Substitutions in an antibody Fv modelled against a Vibrio DUF3024 domain-containing protein

Target sequence: MSVVNLILHQLEKAAELACHRRNQNLPFEVGTANYAVVEQGVVFMQNHYKMDSNHSDYSSVVAKITYTEHPLYWSLWLRQETQGTETWIPYEYLSGSRTLKEVIEVVVMDPHNSIWFQK

Starting Fv, heavy and light chains: VH: QVQLQESGPGLVKPSETLSVTCTVSGGSISSGNYYWGWIRQPPGKGLEWIGSIFNRGFKYYNPSLKSRVTISVDTSKNQFSLKLSSVTAADTAVYYCARNQGPPRSREGPRAPLYFLHWGQGTLVTVSS VL: DIQMTQSPSTLSASVGDSVTITCRASQSISSYLAWYQQKPGKAPKLLIYKASNLQSGVPSRFSGSGSGTEFTLTISSLQPDDFATYYCQQEYYLEWTFGQGTKLEIK

Folding the sequences together gives this model.
């Protein structure tokens, strides 16, 4: 009966809350966290806002969380640009977990300042 | 206000590559805040999304077309382009470019809006011998 | 893959009528659905986003509702300008799936 993907719905809700938690603790000048849903995952973006009128706003795709179902497993990826091509690499401090909450807390807290404000 | 304009070849022979370019004015494709999409419509039929690009980097393609589609950006000309290889008569369509709404400047609703707000007028490409 | 199915395919109505067009998603898309109007030879025009939010400049006789898998577009008090083809589109995730369209014709 259910036409709801319960795992994706769980992830979507977690991503929404993660972005809200990031945004509550960031000065507006730093920008805002956003997300989008993809097949079996979510993608996070950091929006940057200009204070003057002559530059465009700017967004960076920063990370994604993907999952498998059998077994249920959550993977955290960061964006990397290599030779003009953008790819996903595993987050080196937590590439994945059986627990979504653990991955989400890493995304929210960004303990190494390497997810949201990549060099 | 942003405006989009497609330009294409009009006629393409079967097995060749179809190429359509979208020129953006009243805004910058290099701003990096938007999904830029290609949508097509065969005569008398419905809309089919072909693919989208975010910024100059991440690309998303319709799975049924993915093996034949390339989307690219030329920031110096403020353009993005579609190439569709190995075309057949089934690829005859009006080709539209479009841009999504983009993120609000508000911190409410952090979900990226994906609906297409701005559309070009479309360009017909016919695949025929 | 999310498939979007519209009904009816064709709808005949008179000026002043109220009509309802239905869109069904093959899986839940929450409220992330858009409606577009398209006239012959023209690009689609956004009417409704996020199931029920009216785009700026769209007359208030257009309204949308629904969540999950079932969505409706209602047009009250039809005007001559409203005879067109209508498309739904899921905006839940990055594959932009459209319904097949509903042609609204003058009776």
């Amino acid at each position: 009966m259910s036409v709801v993907n319960l795992i994706l719905h769980q992830l979507e809700k977690a991503a929404e809350l993660a972005c809200h938690r990031r945004n509550q603790n960031l000065p507006f000048e730093v920008g805002t966290a956003n997300y989008a849903v993809v097949e079996q995952g979510v993608v996070f973006m950091q929006n940057h806002y200009k204070m003057d009128s002559n530059h465009s706003d700017y967004s960076s795709v920063v990370a994604k969380i993907t999952y498998t179902e059998h077994p249920l497993y959550w993977s955290l990826w960061l964006r990397q640009e290599t030779q003009g091509t953008e790819t996903w690499i595993p987050y080196e401090y937590l590439s994945g977990s059986r627990t979504l909450k653990e991955v989400i807390e890493v995304v929210v807290m960004d303990p190494h300042n390497s997810i949201w404000f990549q060099k | 206000q942003v405006q989009l304009q497609e330009s294409g070849p009009g006629l393409v022979k079967p097995s060749e590559t179809l190429s359509v370019t979208c020129t953006v004015s009243g805004g910058s494709i290099s701003s990096g805040n938007y999904y830029w999409g290609w949508i097509r419509q065969p005569p008398g039929k419905g809309l089919e999304w072909i693919g989208s690009i975010f910024n100059r980097g991440f690309k998303y393609y319709n799975p049924s077309l993915k093996s034949r589609v390339t989307i690219s950006v030329d920031t110096s000309k403020n353009q993005f382009s579609l190439k569709l290889s190995s075309v057949t008569a089934a690829d005859t369509a009006v080709y539209y470019c479009a841009r999504n709404q983009g993120p609000p400047r508000s911190r409410e609703g952090p979900r990226a809006p994906l609906y297409f707000l701005h559309w070009g007028q479309g360009t017909l490409v016919t695949v025929s011998s | 893959d999310i498939q979007m199915t519209q009904s009816p395919s064709t709808l005949s109505a008179s000026v002043g009528d109220s009509v309802t067009i239905t869109c069904r998603a093959s899986q839940s898309i929450s409220s992330y659905l858009a409606w577009y109007q398209q006239k012959p030879g023209k690009a689609p025009k956004l009417l409704i986003y996020k199931a029920s939010n009216l785009q700026s400049g769209v007359p208030s006789r257009f309204s949308g509702s629904g969540s999950g898998t079932e969505f409706t577009l209602t047009i009250s008090s039809l005007q001559p300008d409203d005879f067109a083809t209508y498309y739904c589109q899921q905006e839940y995730y990055l594959e932009w799936t459209f319904g097949q369209g509903t042609k609204l014709e003058i009776k």

Residues were numbered sequentially along each chain, and those not marked heavy or light belong to the target. All structures and effects came from comparing predicted complexes, and none was measured.

The site combined a helical surface (L8 to F28) with strands and their adjoining loops. Heavy CDR-H3 paired its backbone with strand residue Y35, and light CDR-L3 continued along that strand at V37. Heavy CDR-H1 and CDR-H2 lay around D57 to V61, while light CDR-L1 reached V3.

(1) Heavy A112F replaced a CDR-H3 alanine whose only contact was a backbone hydrogen bond with Y35. It was computed to be favorable and became the running best. The phenylalanine kept that bond and packed against N34 and M45, probably covering surface that a methyl group could not reach. This apparently outweighed the loss of the salt bridge from heavy R105 to D57.

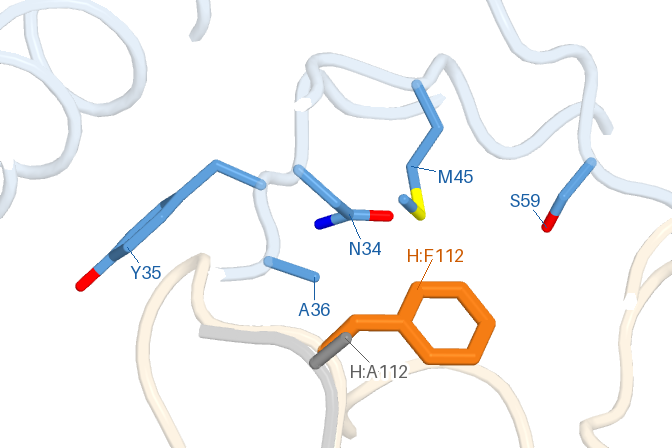
Heavy A112F near target N34, Y35 and M45, with the old side chain gray, the new one orange and target residues blue. Here and below, any dashes link polar atoms that lie close in one sampled model; the description keeps to bonds found in a majority of the models.

(2) Heavy P110Y altered a CDR-H3 proline that rested on E16, C19, H20 and Y35 and made backbone hydrogen bonds to N34 and Y35. The computed effect was unfavorable, and proline stayed. Tyrosine kept the backbone bonds and hydrogen-bonded to H20, but its packing moved from E16 and Y35 toward N23. That shift, or the loss of the contacts of light Y92 with L8 and H9, may have been the cost.

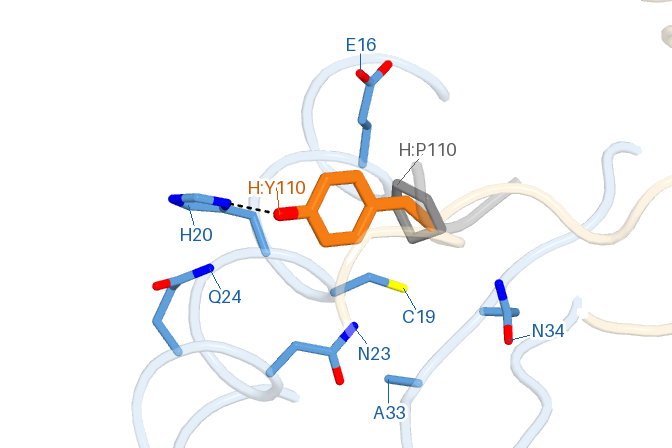
Heavy P110Y near target E16, C19, H20 and N23.

(3) Heavy N55Q, F58Y, P110Y and R111K were combined. In CDR-H2, heavy N55 had skimmed S59 to V61 and E86, and heavy F58 had packed on V61, R79, E86 and W88. Heavy P110 sat as before, and heavy R111 lay on Y35 and V37 with a salt bridge to E12. The set was computed to be favorable, and all four were carried forward.

The binder shifted on the target. Heavy Q55 packed on target Y58, heavy Y58 on V61 and E86, and heavy K111 on Y35 and V37 without the salt bridge. Heavy Y110 kept only a backbone bond to N34. New hydrogen bonds from heavy G32 and heavy N33 to the D57–S59 stretch may have helped, but no single substitution could be credited.

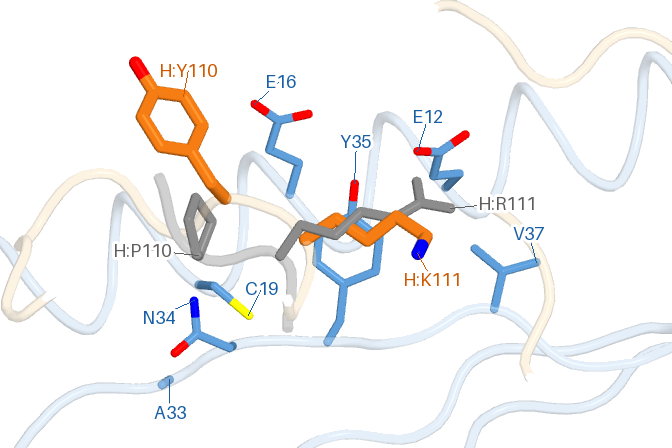
Heavy P110Y and R111K near target E12, E16, N34, Y35 and V37.

(4) Light Y93Q removed a CDR-L3 ring that packed on L8, V37 and V38. The variant was computed to be neutral and was not retained. Glutamine packed only on V37, suggesting that the ring's wider hydrophobic contact contributed little.

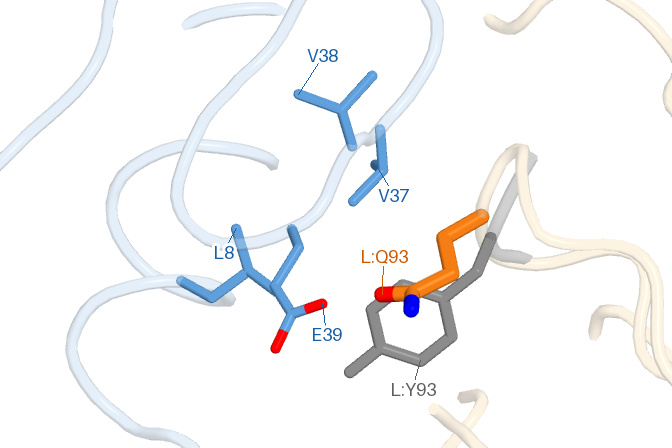
Light Y93Q near target L8, V37 and V38.

(5) Heavy Y35S shortened a CDR-H1 residue with no persistent target contact. Computed to be favorable, it became the running best. Serine also stayed clear of the target, but heavy N33 and heavy Q55 gained hydrogen bonds to the S59 backbone. The effect was presumably indirect, with less bulk letting the neighboring loops settle differently.

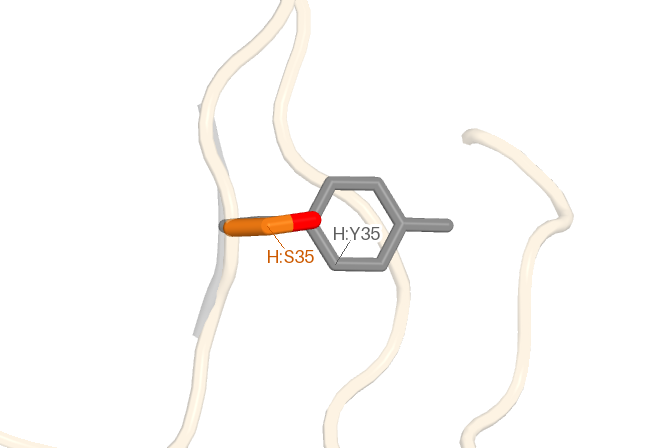
Heavy Y35S, with no target residue close enough to be drawn.

(6) Heavy G32I added a side chain to a CDR-H1 glycine that shared a backbone hydrogen bond with D57. It was computed to be unfavorable and was dropped. Isoleucine merely grazed D57, and heavy N33 lost its bonds to the target backbone at Y58 and S59. Glycine permits backbone angles that a beta-branched residue resists, and this loop may have depended on them.

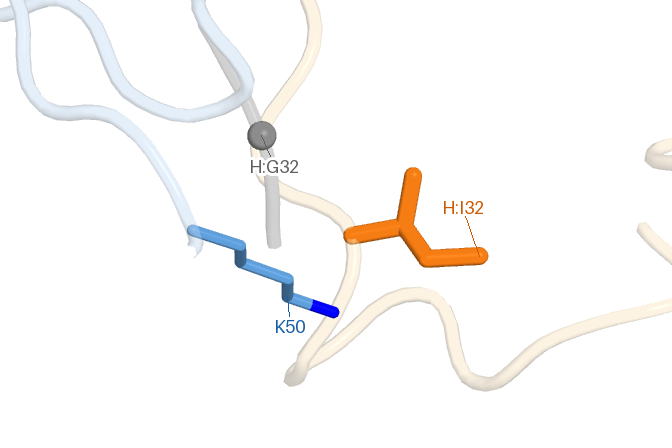
Heavy G32I near target K50, with the old binder laid onto the new pose.

(7) Heavy R56I, G57A, Y58L and Y110W came together. Heavy R56 had packed on target Y58 and bonded to R79 through its backbone, and heavy G57 had brushed R79. Heavy Y58 had rested on V61, R79, E86 and W88, and heavy Y110 had a backbone bond to N34. The computed result was unfavorable, leaving the running best unchanged. Heavy W110 kept its bond and heavy A57 met E86, but heavy I56 lost contact and heavy L58 packed only on V61 and E86. The thinner CDR-H2 contact was a plausible cause, though it was not isolated.

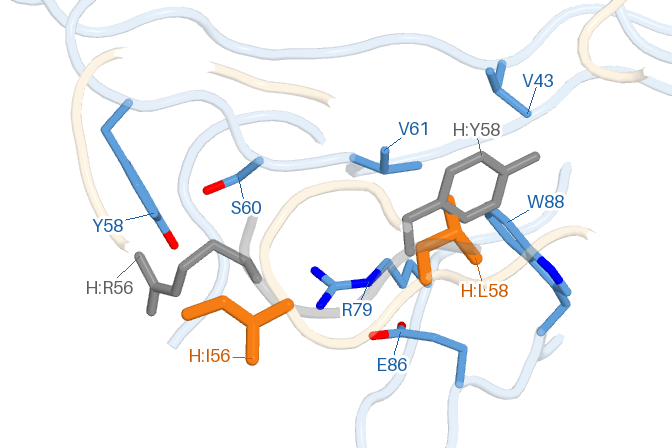
Heavy Y58L and R56I near target Y58, V61, R79, E86 and W88.

(8) Heavy Q55N restored the original asparagine where glutamine had packed on target Y58 and bonded to the S59 backbone. The reversion was computed to be neutral, and glutamine stayed. The shorter amide hardly reached either residue, so those contacts appeared dispensable.

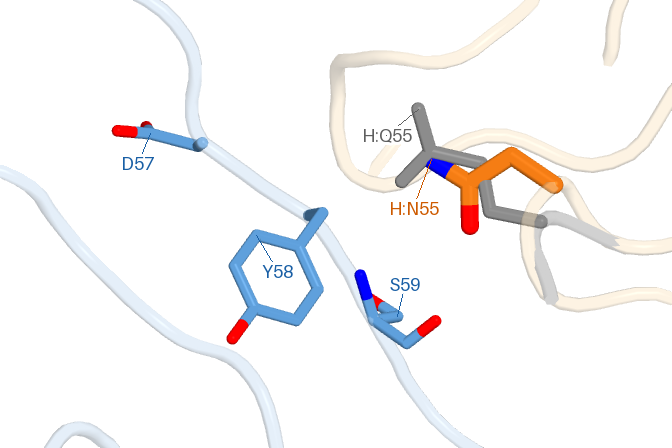
Heavy Q55N near target D57, Y58 and S59.

(9) Heavy Y58R, P103Y and Y110F were joined by light Y32F. Heavy Y58 had occupied the V61, R79, E86 and W88 patch, heavy P103 and heavy Y110 had contacted N34, and light Y32 had skimmed E12 and Y35. The combination was computed to be strongly unfavorable and was discarded. No reliable binding geometry emerged, so contacts could not explain the result. An arginine beside R79 or the loss of a loop-stiffening proline remained only conjectures.

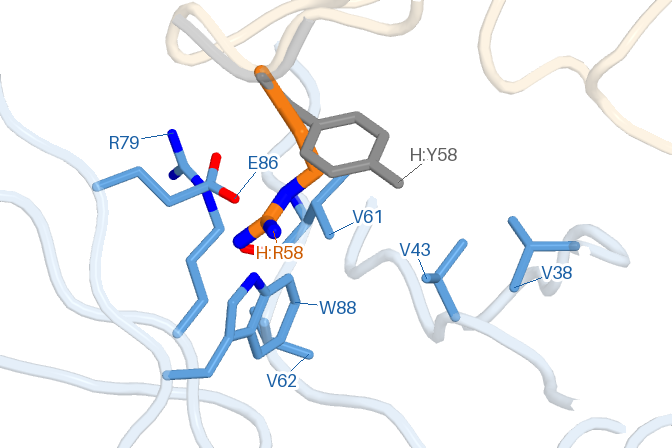
Heavy Y58R near target V61, R79, E86 and W88, with the variant laid onto the earlier design's pose.

(10) Light W96L changed a CDR-L3 tryptophan that had no lasting contact with the target. It was computed to be favorable and entered the running best. Leucine made no such contact either. Heavy F112 regained packing on N34 and light Y92 hydrogen-bonded to E12, while the S59 backbone bonds gained in variant 5 disappeared. This position typically lies between the variable domains, so a smaller residue may have adjusted how the loops were presented.

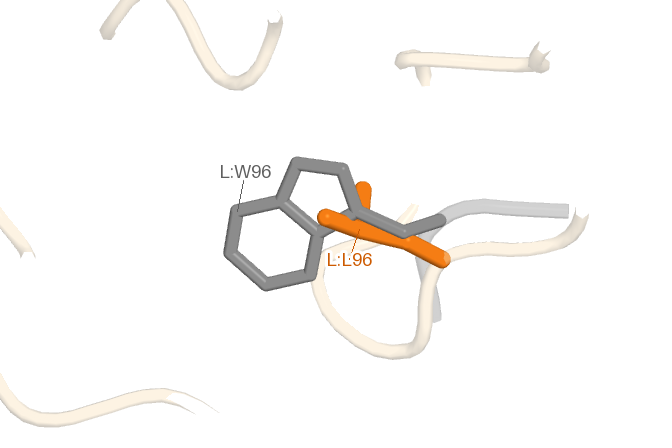
Light W96L, with no target residue close enough to be drawn.

(11) Light Y93E put an acid in place of the ring lying on L8, V37 and V38. The computed effect was neutral, and tyrosine remained. Glutamate only brushed those residues and E39, perhaps leaving its charge in solvent.

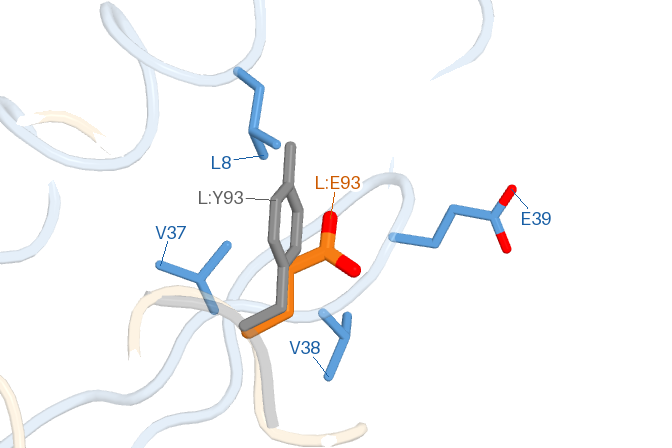
Light Y93E near target L8, V37, V38 and E39.

(12) Light Y93W enlarged the same ring over L8, V37 and V38. This too was computed to be neutral and was not kept. Tryptophan packed on L8, V37 and E39, while heavy K111 lost its packing on V37. The position appeared to accept varied chemistry without rewarding it.

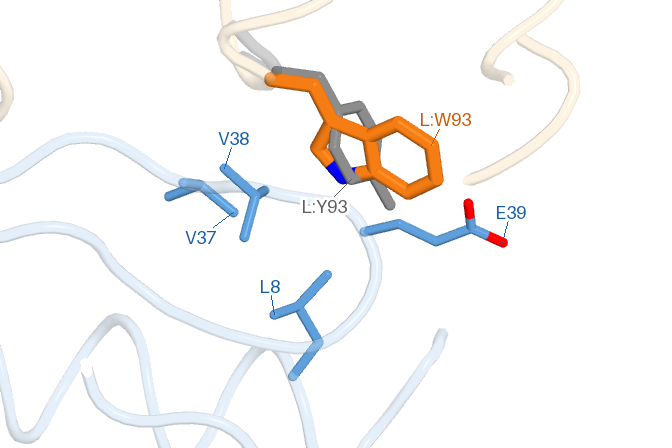
Light Y93W near target L8, V37, V38 and E39.

(13) Heavy Y58I and R107Q were combined with light S28Y and Y92N. Heavy Y58 had packed on V61, R79 and E86, and heavy R107 had bonded to the N23 and L26 backbone while resting on Q24 and F28. Light S28 had contacted V3 and V4, and light Y92 had bonded to E12 and packed on E12 and V37. The variant was computed to be strongly unfavorable and was set aside.

Heavy I58 and light Y28 preserved their predecessors' contacts, whereas heavy Q107 disengaged and light N92 scarcely reached E12 or V37. These two were the likelier causes, although neither was tested alone. Arginine is well suited to the exposed carbonyls at a helix end, and tyrosine can span a hydrophobic residue and a nearby acid.

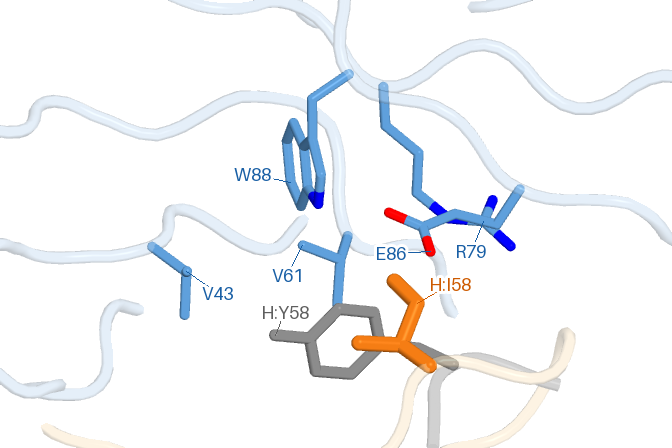
Heavy Y58I near target V61, R79 and E86.

(14) Heavy G32K, N33H and K111L accompanied light Y93I. Heavy G32 had bonded to D57, and heavy N33 had packed on N47 and bonded to target Y58 and S59. Heavy K111 had lain on Y35 and V37, and light Y93 on L8, V37 and V38. The computed outcome was strongly unfavorable, and none was kept. Heavy H33 preserved the hydrogen bonds, heavy L111 packed on Y35 and A36, and light I93 on V37 and V38. Heavy K32 lost the D57 backbone bond, echoing variant 6, but the accompanying losses of heavy R105 pairing with D57 and light Y92 bonding to E12 may also have mattered.

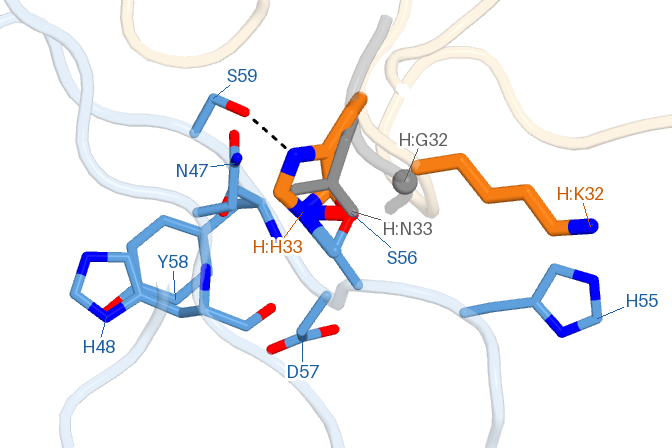
Heavy N33H and G32K near target N47, D57, Y58 and S59.

(15) Light S30D introduced a charge at a CDR-L1 serine that did not consistently reach the target. It was computed to be neutral, so serine stayed. Aspartate only grazed K13, apparently too loosely to form a useful ion pair.

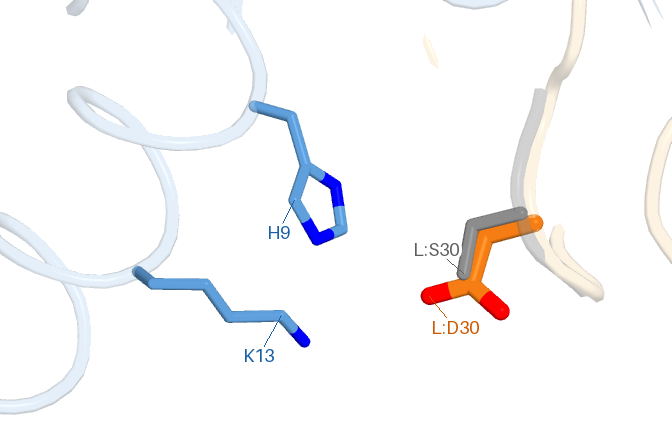
Light S30D near target H9 and K13.

(16) Heavy N33R and G109D were paired with light S30Y and Y93V. Heavy N33 had contacted N47, target Y58 and S59, and heavy G109 had skimmed Y35 and the helix from E16 to N23. Light S30 had been free, and light Y93 had packed on L8, V37 and V38. The set was computed to be neutral and was not adopted. Heavy R33 formed a salt bridge with D57, heavy D109 a backbone bond to N34, and light Y30 a hydrogen bond to H9. These gains may have been offset by the lost hydrogen bonds of heavy N33 and the reduced packing of light V93.

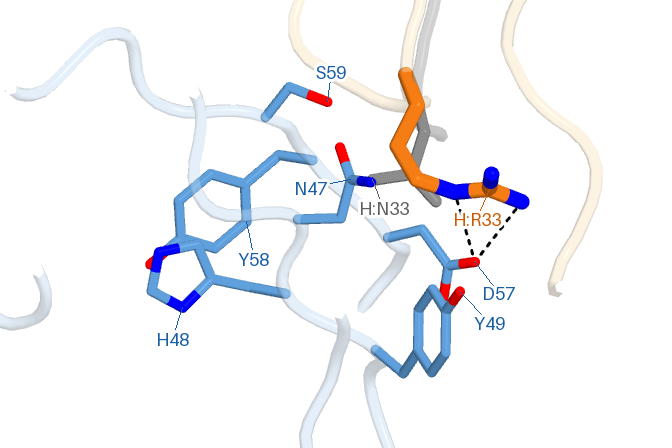
Heavy N33R near target N47, Y49, D57 and Y58.

The overall best was variant 10, carrying heavy Y35S, N55Q, F58Y, P110Y, R111K and A112F with light W96L. It was computed to be far more favorable than the starting Fv, with a confidently predicted interface.

Final Fv: VH: QVQLQESGPGLVKPSETLSVTCTVSGGSISSGNYSWGWIRQPPGKGLEWIGSIFQRGYKYYNPSLKSRVTISVDTSKNQFSLKLSSVTAADTAVYYCARNQGPPRSREGYKFPLYFLHWGQGTLVTVSS VL: DIQMTQSPSTLSASVGDSVTITCRASQSISSYLAWYQQKPGKAPKLLIYKASNLQSGVPSRFSGSGSGTEFTLTISSLQPDDFATYYCQQEYYLELTFGQGTKLEIK

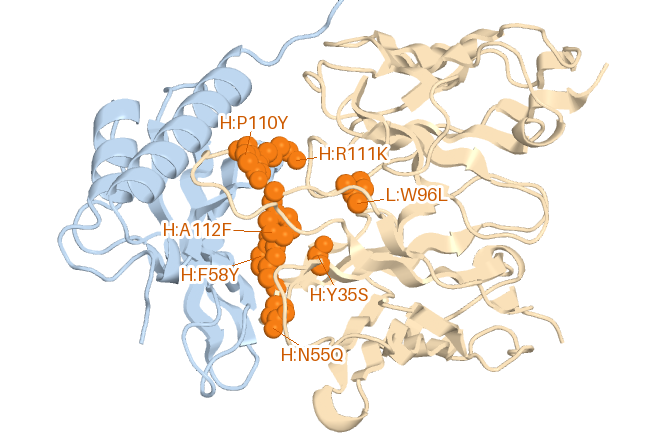
The final complex, with the target pale blue, the binder pale orange and side chains that differ from the start shown as orange spheres.

The predictions favored backbone pairing with the target strand, through heavy 112 at Y35 and light 94 at V37, with phenylalanine at heavy 112 covering N34 and M45. They also favored glycine at heavy 32 against D57, and smaller residues at heavy 35 and light 96, away from the target. Less directly, they supported arginine at heavy 107 by N23 and L26, tyrosine at light 92 over E12 and V37, and an aromatic ring at heavy 58 on V61, R79 and E86. Light 93, light 30 and heavy 55 tolerated the single substitutions tried without gain. The changes to avoid were bulk at heavy 32, combinations that shortened heavy 107 and light 92, and tyrosine at heavy 110 without its accompanying substitutions.